# Side-chain swaps in a minibinder against a Nitrospira DUF507 protein

The target is a DUF507 domain-containing protein from Nitrospira.

Target sequence: MLSEDKANHLAHVILTAVKSYTGAKVTGKDERVLKAIKQVVVAELMQEQEIDRRVKAKLASYSRGIVDGSAEWDILYRKTFEEETRKQT

Starting binder: SEELERLDRESAAAFARVRRRRRRSVARRLAPALSEGVDGAPSLVPVAASVLERESEASPEMARLLSPRPSQ

Folding the sequences together gives this model.
Amino acid sequence: MLSEDKANHLAHVILTAVKSYTGAKVTGKDERVLKAIKQVVVAELMQEQEIDRRVKAKLASYSRGIVDGSAEWDILYRKTFEEETRKQT
Amino acid sequence: SEELERLDRESAAAFARVRRRRRRSVARRLAPALSEGVDGAPSLVPVAASVLERESEASPEMARLLSPRPSQ
Repeated sequence: MLSEDKANHLAHVILTAVKSYTGAKVTGKDERVLKAIKQVVVAELMQEQEIDRRVKAKLASYSRGIVDGSAEWDILYRKTFEEETRKQT
Repeated sequence: SEELERLDRESAAAFARVRRRRRRSVARRLAPALSEGVDGAPSLVPVAASVLERESEASPEMARLLSPRPSQ
């Protein structure tokens, strides 16, 4: 999942951690910093969702029928996910 | 079988390491994105990576998105 609410939550948690970290100082407005964090996080999560969708479609296309949730399915999912990640540019 | 279960555990461990690497990569991309609003932004990379990893593990909805299992 990546909804607006989840992305906003993650951005707030990151900003809070940044404010607590003594090695960095927030000098801009919170709203601007949150927007920058959200944009980076959303881009990554959307990319992962697309890879997940492609992997699931590929596994579903196998003629022998791999049982969803089985250990074999999980092993193939992880391997295929890594392969699809390498193809994505 | 016992061999399949072992391969499953090894595959899961390897995949967890891949996901942690992706979270660090996201954290590294945050540093330049924050340079105008945060002094010392490069030093926050480990902190941001730790937060991203923790949130991925703590949120059931986030864990399901990144989980190898398709069913809910």

All structures and outcomes are computed predictions, unconfirmed by experiment.

## F15V, E36Y, E61D and R69L

After these swaps, the binder is predicted to hold the target more loosely than the starting design, which remains the incumbent. Binder Val15 cannot reach target Phe81 as the phenylalanine does. Binder Tyr36 and Leu69 give up salt bridges to target Arg32 and Asp74, and a new one from binder Asp61 to target Lys6 apparently fails to compensate.

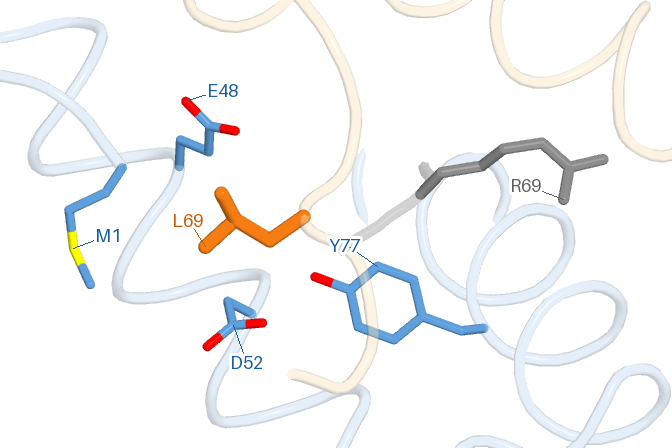
R69L near target Asp52 and Tyr77, with the old binder laid onto the new pose (old side chain gray, new orange, target blue). In every panel, a dashed line is a polar contact in that particular model; some don't hold up in repeat predictions, and the text doesn't count them.

## D8F, S11W, F15E and R22W

Placed in the incumbent, these swaps shift predicted binding very unfavorably. Binder Phe8 and Glu15 make no lasting contact, abandoning the salt bridge and packing around target Arg78. Binder Trp22 lies against target Leu45 and Glu48 but cannot replace arginine's charge pairing with target Glu44 and Glu48.

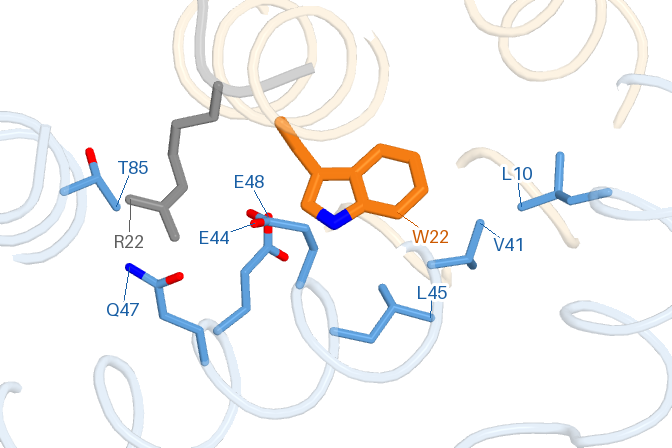
R22W beside target Glu44, Leu45 and Glu48.

## A12Q and L30I

This pair pushes predicted binding essentially nowhere and is not kept. Binder Ile30 covers target Ile37 and Val40 just as leucine does, suggesting that either aliphatic shape suits this patch. Binder Gln12 leans on target Arg78 without evident benefit.

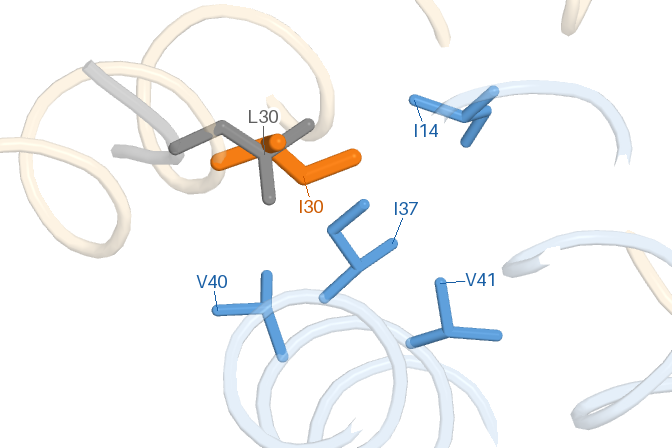
L30I beside target Ile37 and Val40.

## F15V, L30N, L65S and P68S

With these swaps, predicted binding deteriorates sharply. The complex is too uncertain for its contacts to be read. In the incumbent, binder Phe15, Leu30 and Pro68 cover target Phe81, Ile37 and Tyr77, respectively, so smaller or polar replacements plausibly strip away hydrophobic packing.

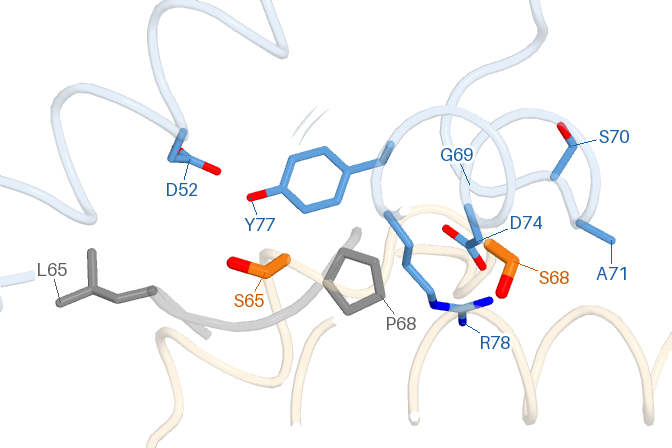
P68S and L65S laid onto the incumbent's pose, near target Asp52, Asp74 and Tyr77.

## A14P

What A14P does to predicted binding is weaken it. The proline reaches target Glu82, which alanine does not steadily contact, but binder Leu4 leaves target Ala71. Proline lacks a backbone amide hydrogen and probably distorts the binder's first helix.

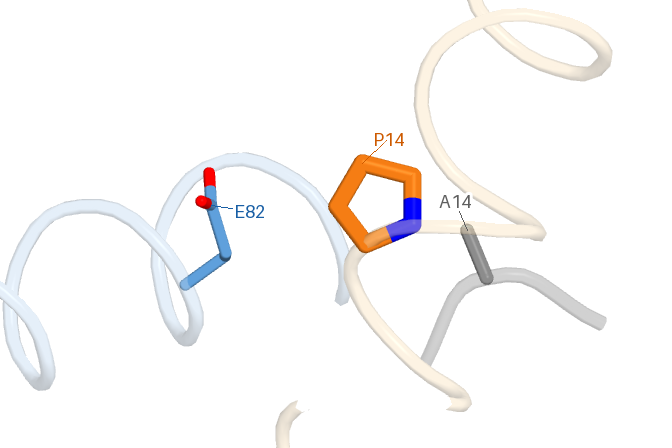
A14P beside target Glu82.

## R22A, E36D, E55R and R69M

After these swaps, the binder is expected to grip far more loosely than the incumbent. No reliable placement emerges, so the cause is uncertain. Losing binder Arg22 and Arg69 removes the charges that pair with target Glu44, Glu48 and Asp74, while E55R reverses the charge beside target His9.

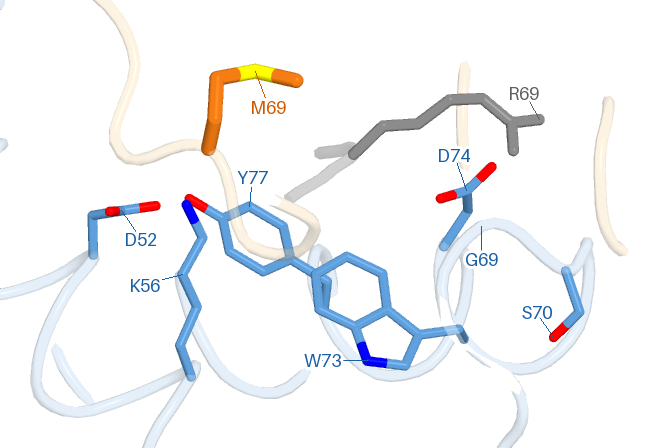
R69M laid onto the incumbent's pose, near target Gly69 and Asp74.

## L30F and D39W

Introduced into the incumbent, this pair shifts computed binding far downward. Binder Phe30 adds target Ile14 to its neighbors, while binder Trp39 keeps the backbone hydrogen bond to target Lys25 but stops packing against target Thr27. The contacts do not explain so large a loss, though either bulky ring may fit poorly.

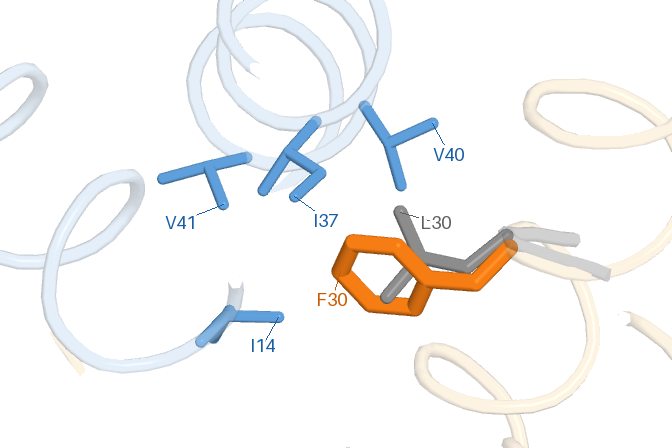
L30F among target Ile14, Ile37 and Val40.

## S56Q

S56Q pushes predicted binding upward, and this design becomes the incumbent. Neither serine nor glutamine at this site in the binder's second helix contacts the target consistently, so the interface offers no direct explanation.

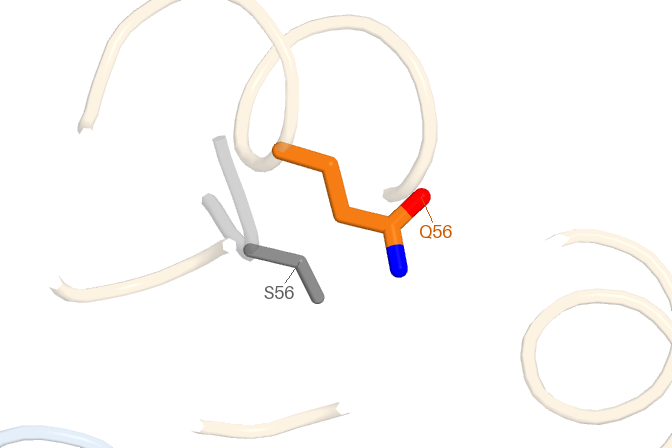
S56Q, with no target residue close enough to be drawn.

## S25T and E55A

The result for this pair is that predicted binding deteriorates greatly. Binder Thr25 loses serine's hydrogen bond to target Glu44. Binder Ala55 is too short to retain glutamate's hydrogen bond to target His9 or its packing against target Leu10 and Val13. Either loss could matter.

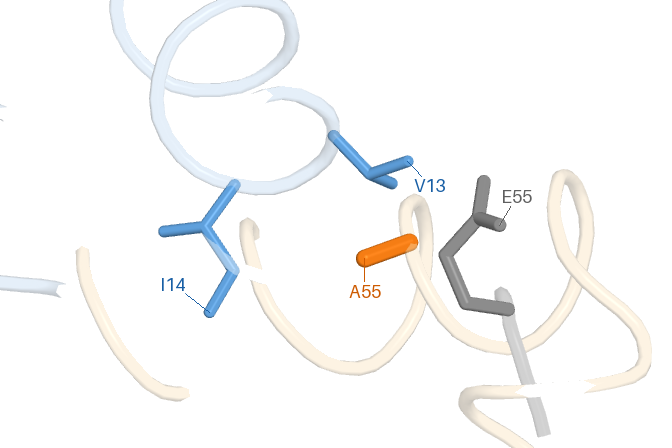
E55A near target Val13 and Ile14, with the old binder laid onto the new pose.

## V26T and G37L

What these swaps do to modelled binding is strengthen it, and both are carried forward. Binder Thr26 rests against target Glu44 as valine does. In the binder's loop, Leu37 preserves the backbone hydrogen bonds to target Thr27 and Gly28 and adds packing against target Arg32 and Val33. That added surface is a plausible cause, although neither swap is tested alone.

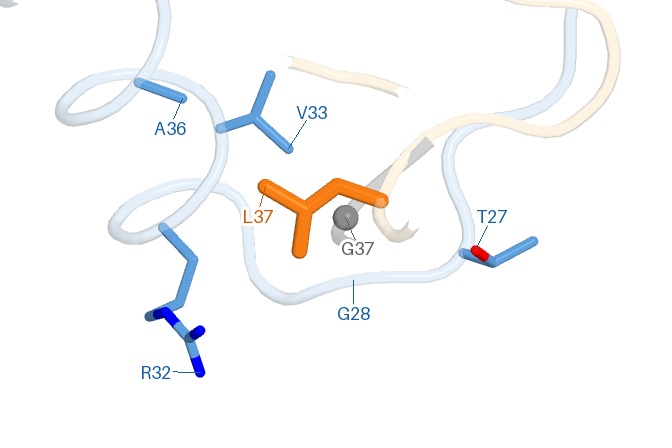
G37L beside target Thr27, Gly28, Arg32 and Val33.

## E36S, D39Q, L65W and S67Q

After these swaps, the binder's predicted hold is looser than the incumbent's. Binder Leu65 sits against target Asp74 and Tyr77, and both it and binder Ser67 hydrogen-bond through their backbones to target Arg78. Their larger replacements only graze other residues, suggesting that this end of the binder is displaced.

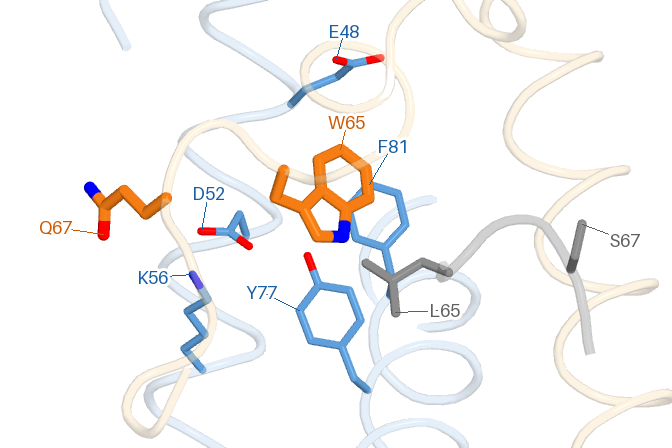
L65W and S67Q near target Glu48, Lys56 and Tyr77, with the old binder laid onto the new pose.

## S11Y, A14N, E36L and V38L

Placed in the incumbent, this set shifts predicted binding unfavorably. Binder Tyr11 reaches target Lys79 but loses serine's hydrogen bond to target Arg78. Binder Leu38 meets target Ala24 instead of Val18 and Val26, so the compact valine may suit that hydrophobic site better.

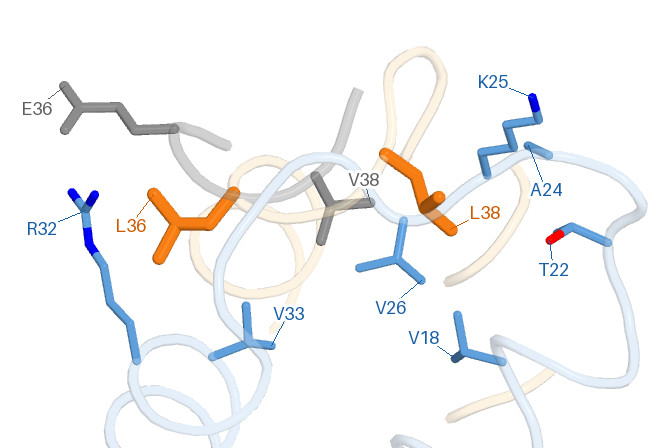
V38L and E36L near target Val18, Ala24, Val26 and Arg32.

## R22S, L30I, V47W and E55T

Together, these swaps push predicted binding far downward and leave no trustworthy arrangement of the complex. L30I is tolerated in an earlier design, so suspicion falls on the others. Shortening binder Arg22 and Glu55 likely breaks their polar contacts, and binder Trp47 may crowd target Tyr21.

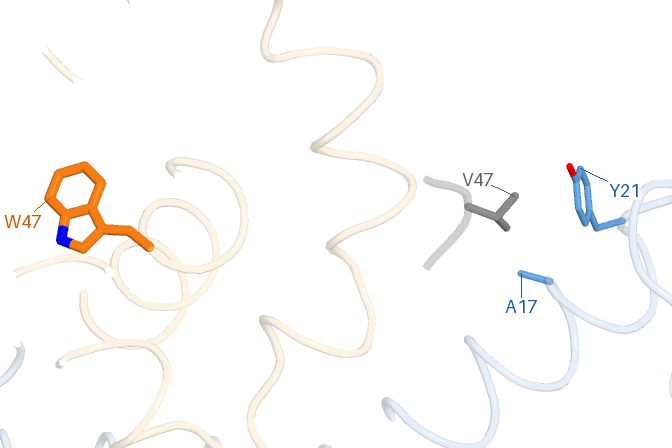
V47W laid onto the incumbent's pose, beside target Ala17 and Tyr21.

## A14P in the updated incumbent

With A14P in this background, computed binding again deteriorates. Both alanine and proline merely brush target Glu82, yet binder salt bridges to target Glu48, Lys56 and Asp74 disappear elsewhere. Helix distortion remains the likeliest reading.

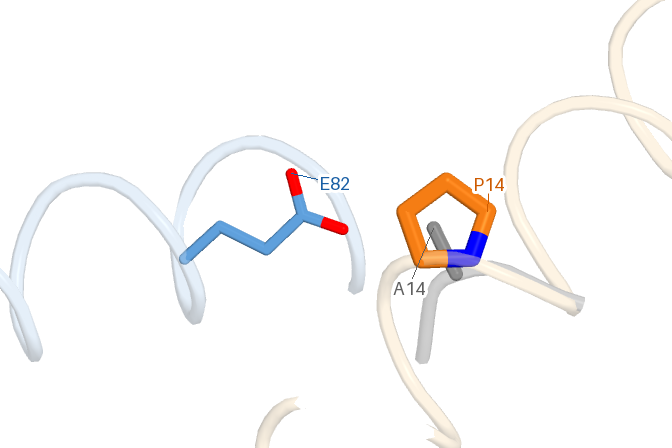
A14P near target Glu82.

## V18E, R19L, A48M and S59D

The predicted effect of these swaps is to strengthen binding, and all four enter the incumbent. Binder Met48 reaches target Ile14, a hydrophobic contact that alanine lacks. Binder Glu18 gives up packing against target Phe81 and Glu82, binder Leu19 loses a salt bridge to target Glu48, and binder Asp59 has no stable partner. The methionine may outweigh these losses, but no design isolates it.

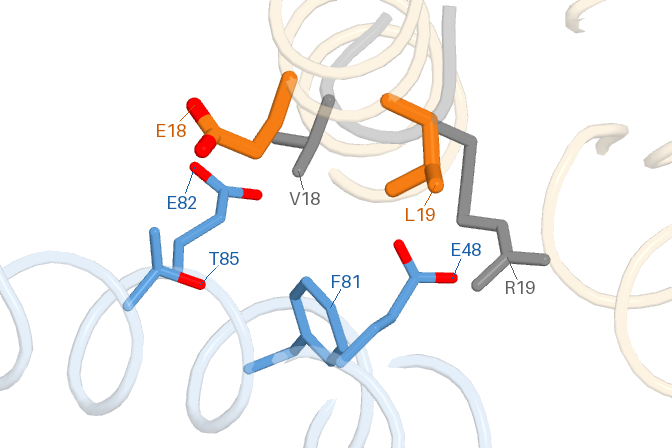
V18E and R19L near target Glu48, Phe81, Glu82 and Thr85.

## V51D

After V51D, the binder is predicted to hold on about as tightly as the incumbent, which stays. The aspartate retains contact with target Val13 but not Ile14. Tolerance of a charge suggests that this position lies at the exposed rim of the hydrophobic patch.

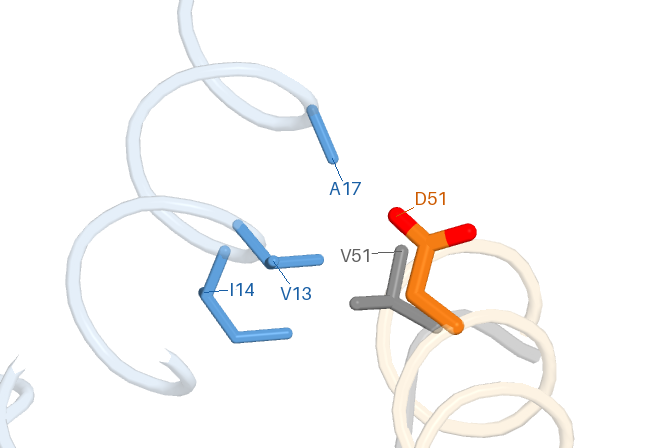
V51D beside target Val13, Ile14 and Ala17.

## D8I, R22K, R29L and L37D

Added to the incumbent, these swaps shift modelled binding unfavorably. Binder Ile8 loses the salt bridge to target Arg78, binder Lys22 bridges to target Glu44 but no longer Glu48, and binder Leu29 scarcely reaches target Val40. Binder Asp37 keeps the loop's hydrogen bonds and gains a salt bridge to target Arg32, apparently too little to offset the rest.

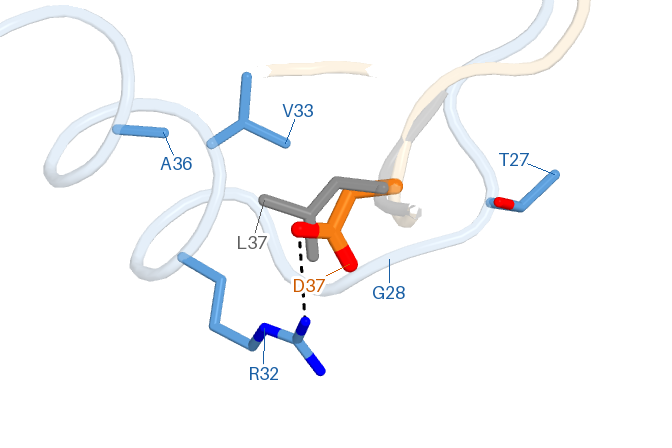
L37D beside target Thr27, Gly28, Arg32 and Val33.

## E18I

E18I moves predicted binding in neither direction and is not retained. The isoleucine restores packing against target Phe81 and Glu82 that glutamate lacks, suggesting that these contacts add little at this binder position.

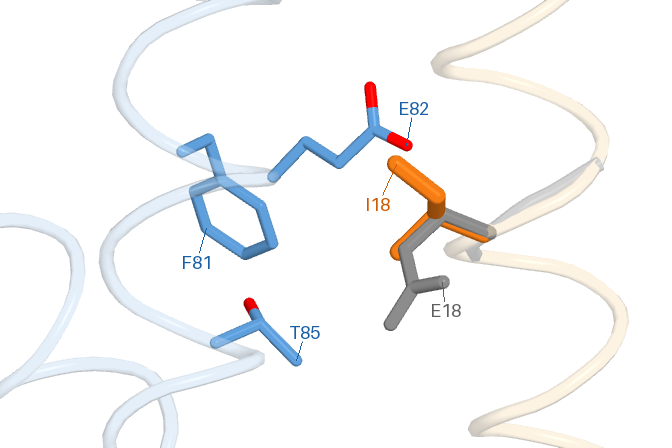
E18I beside target Phe81, Glu82 and Thr85.

## The combined design: V18E, R19L, V26T, G37L, A48M, S56Q and S59D

The best design carries these seven swaps. Its interface is modelled with confidence, and its predicted binding is far stronger than the starting design's.

Final binder: SEELERLDRESAAAFARELRRRRRSTARRLAPALSELVDGAPSLVPVMASVLEREQEADPEMARLLSPRPSQ

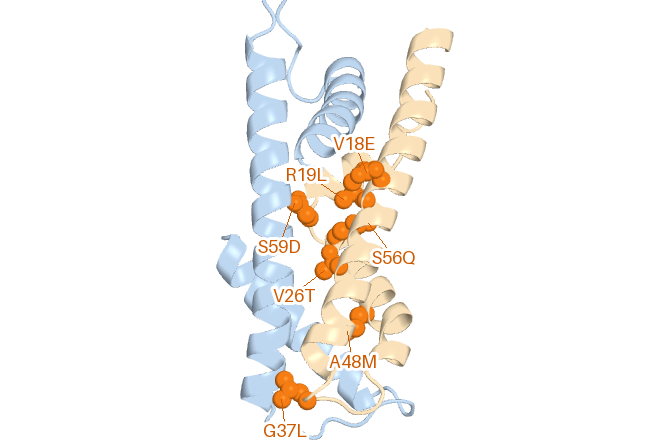
The final complex, with the target pale blue, the binder pale orange and side chains that differ from the start as orange spheres.

Along the binder's first helix, the predictions favor complementary chemistry: Asp8 and Ser11 bonding to target Arg78, aromatic Phe15 against target Phe81, and Arg22 and Arg23 facing target Glu44 and Glu48. A medium aliphatic side chain at binder position 30 suits target Ile37 and Val40.

In the binder's loop, they favor backbone pairing with target Lys25, Thr27 and Gly28, supported by packing from binder Leu37 and Val38. Further along, the favored binder sets Met48 against target Ile14, Glu55 by target His9, Leu65 on target Tyr77 and Arg69 by target Asp74. Binder positions 18 and 51 accept either acidic or aliphatic residues.

The predictions disfavor proline at binder position 14, along with designs that remove several salt bridges, shrink hydrophobic anchors or put bulky rings at sites that are already packed. Most of these preferences are inferred from grouped swaps, so each residue's share remains uncertain.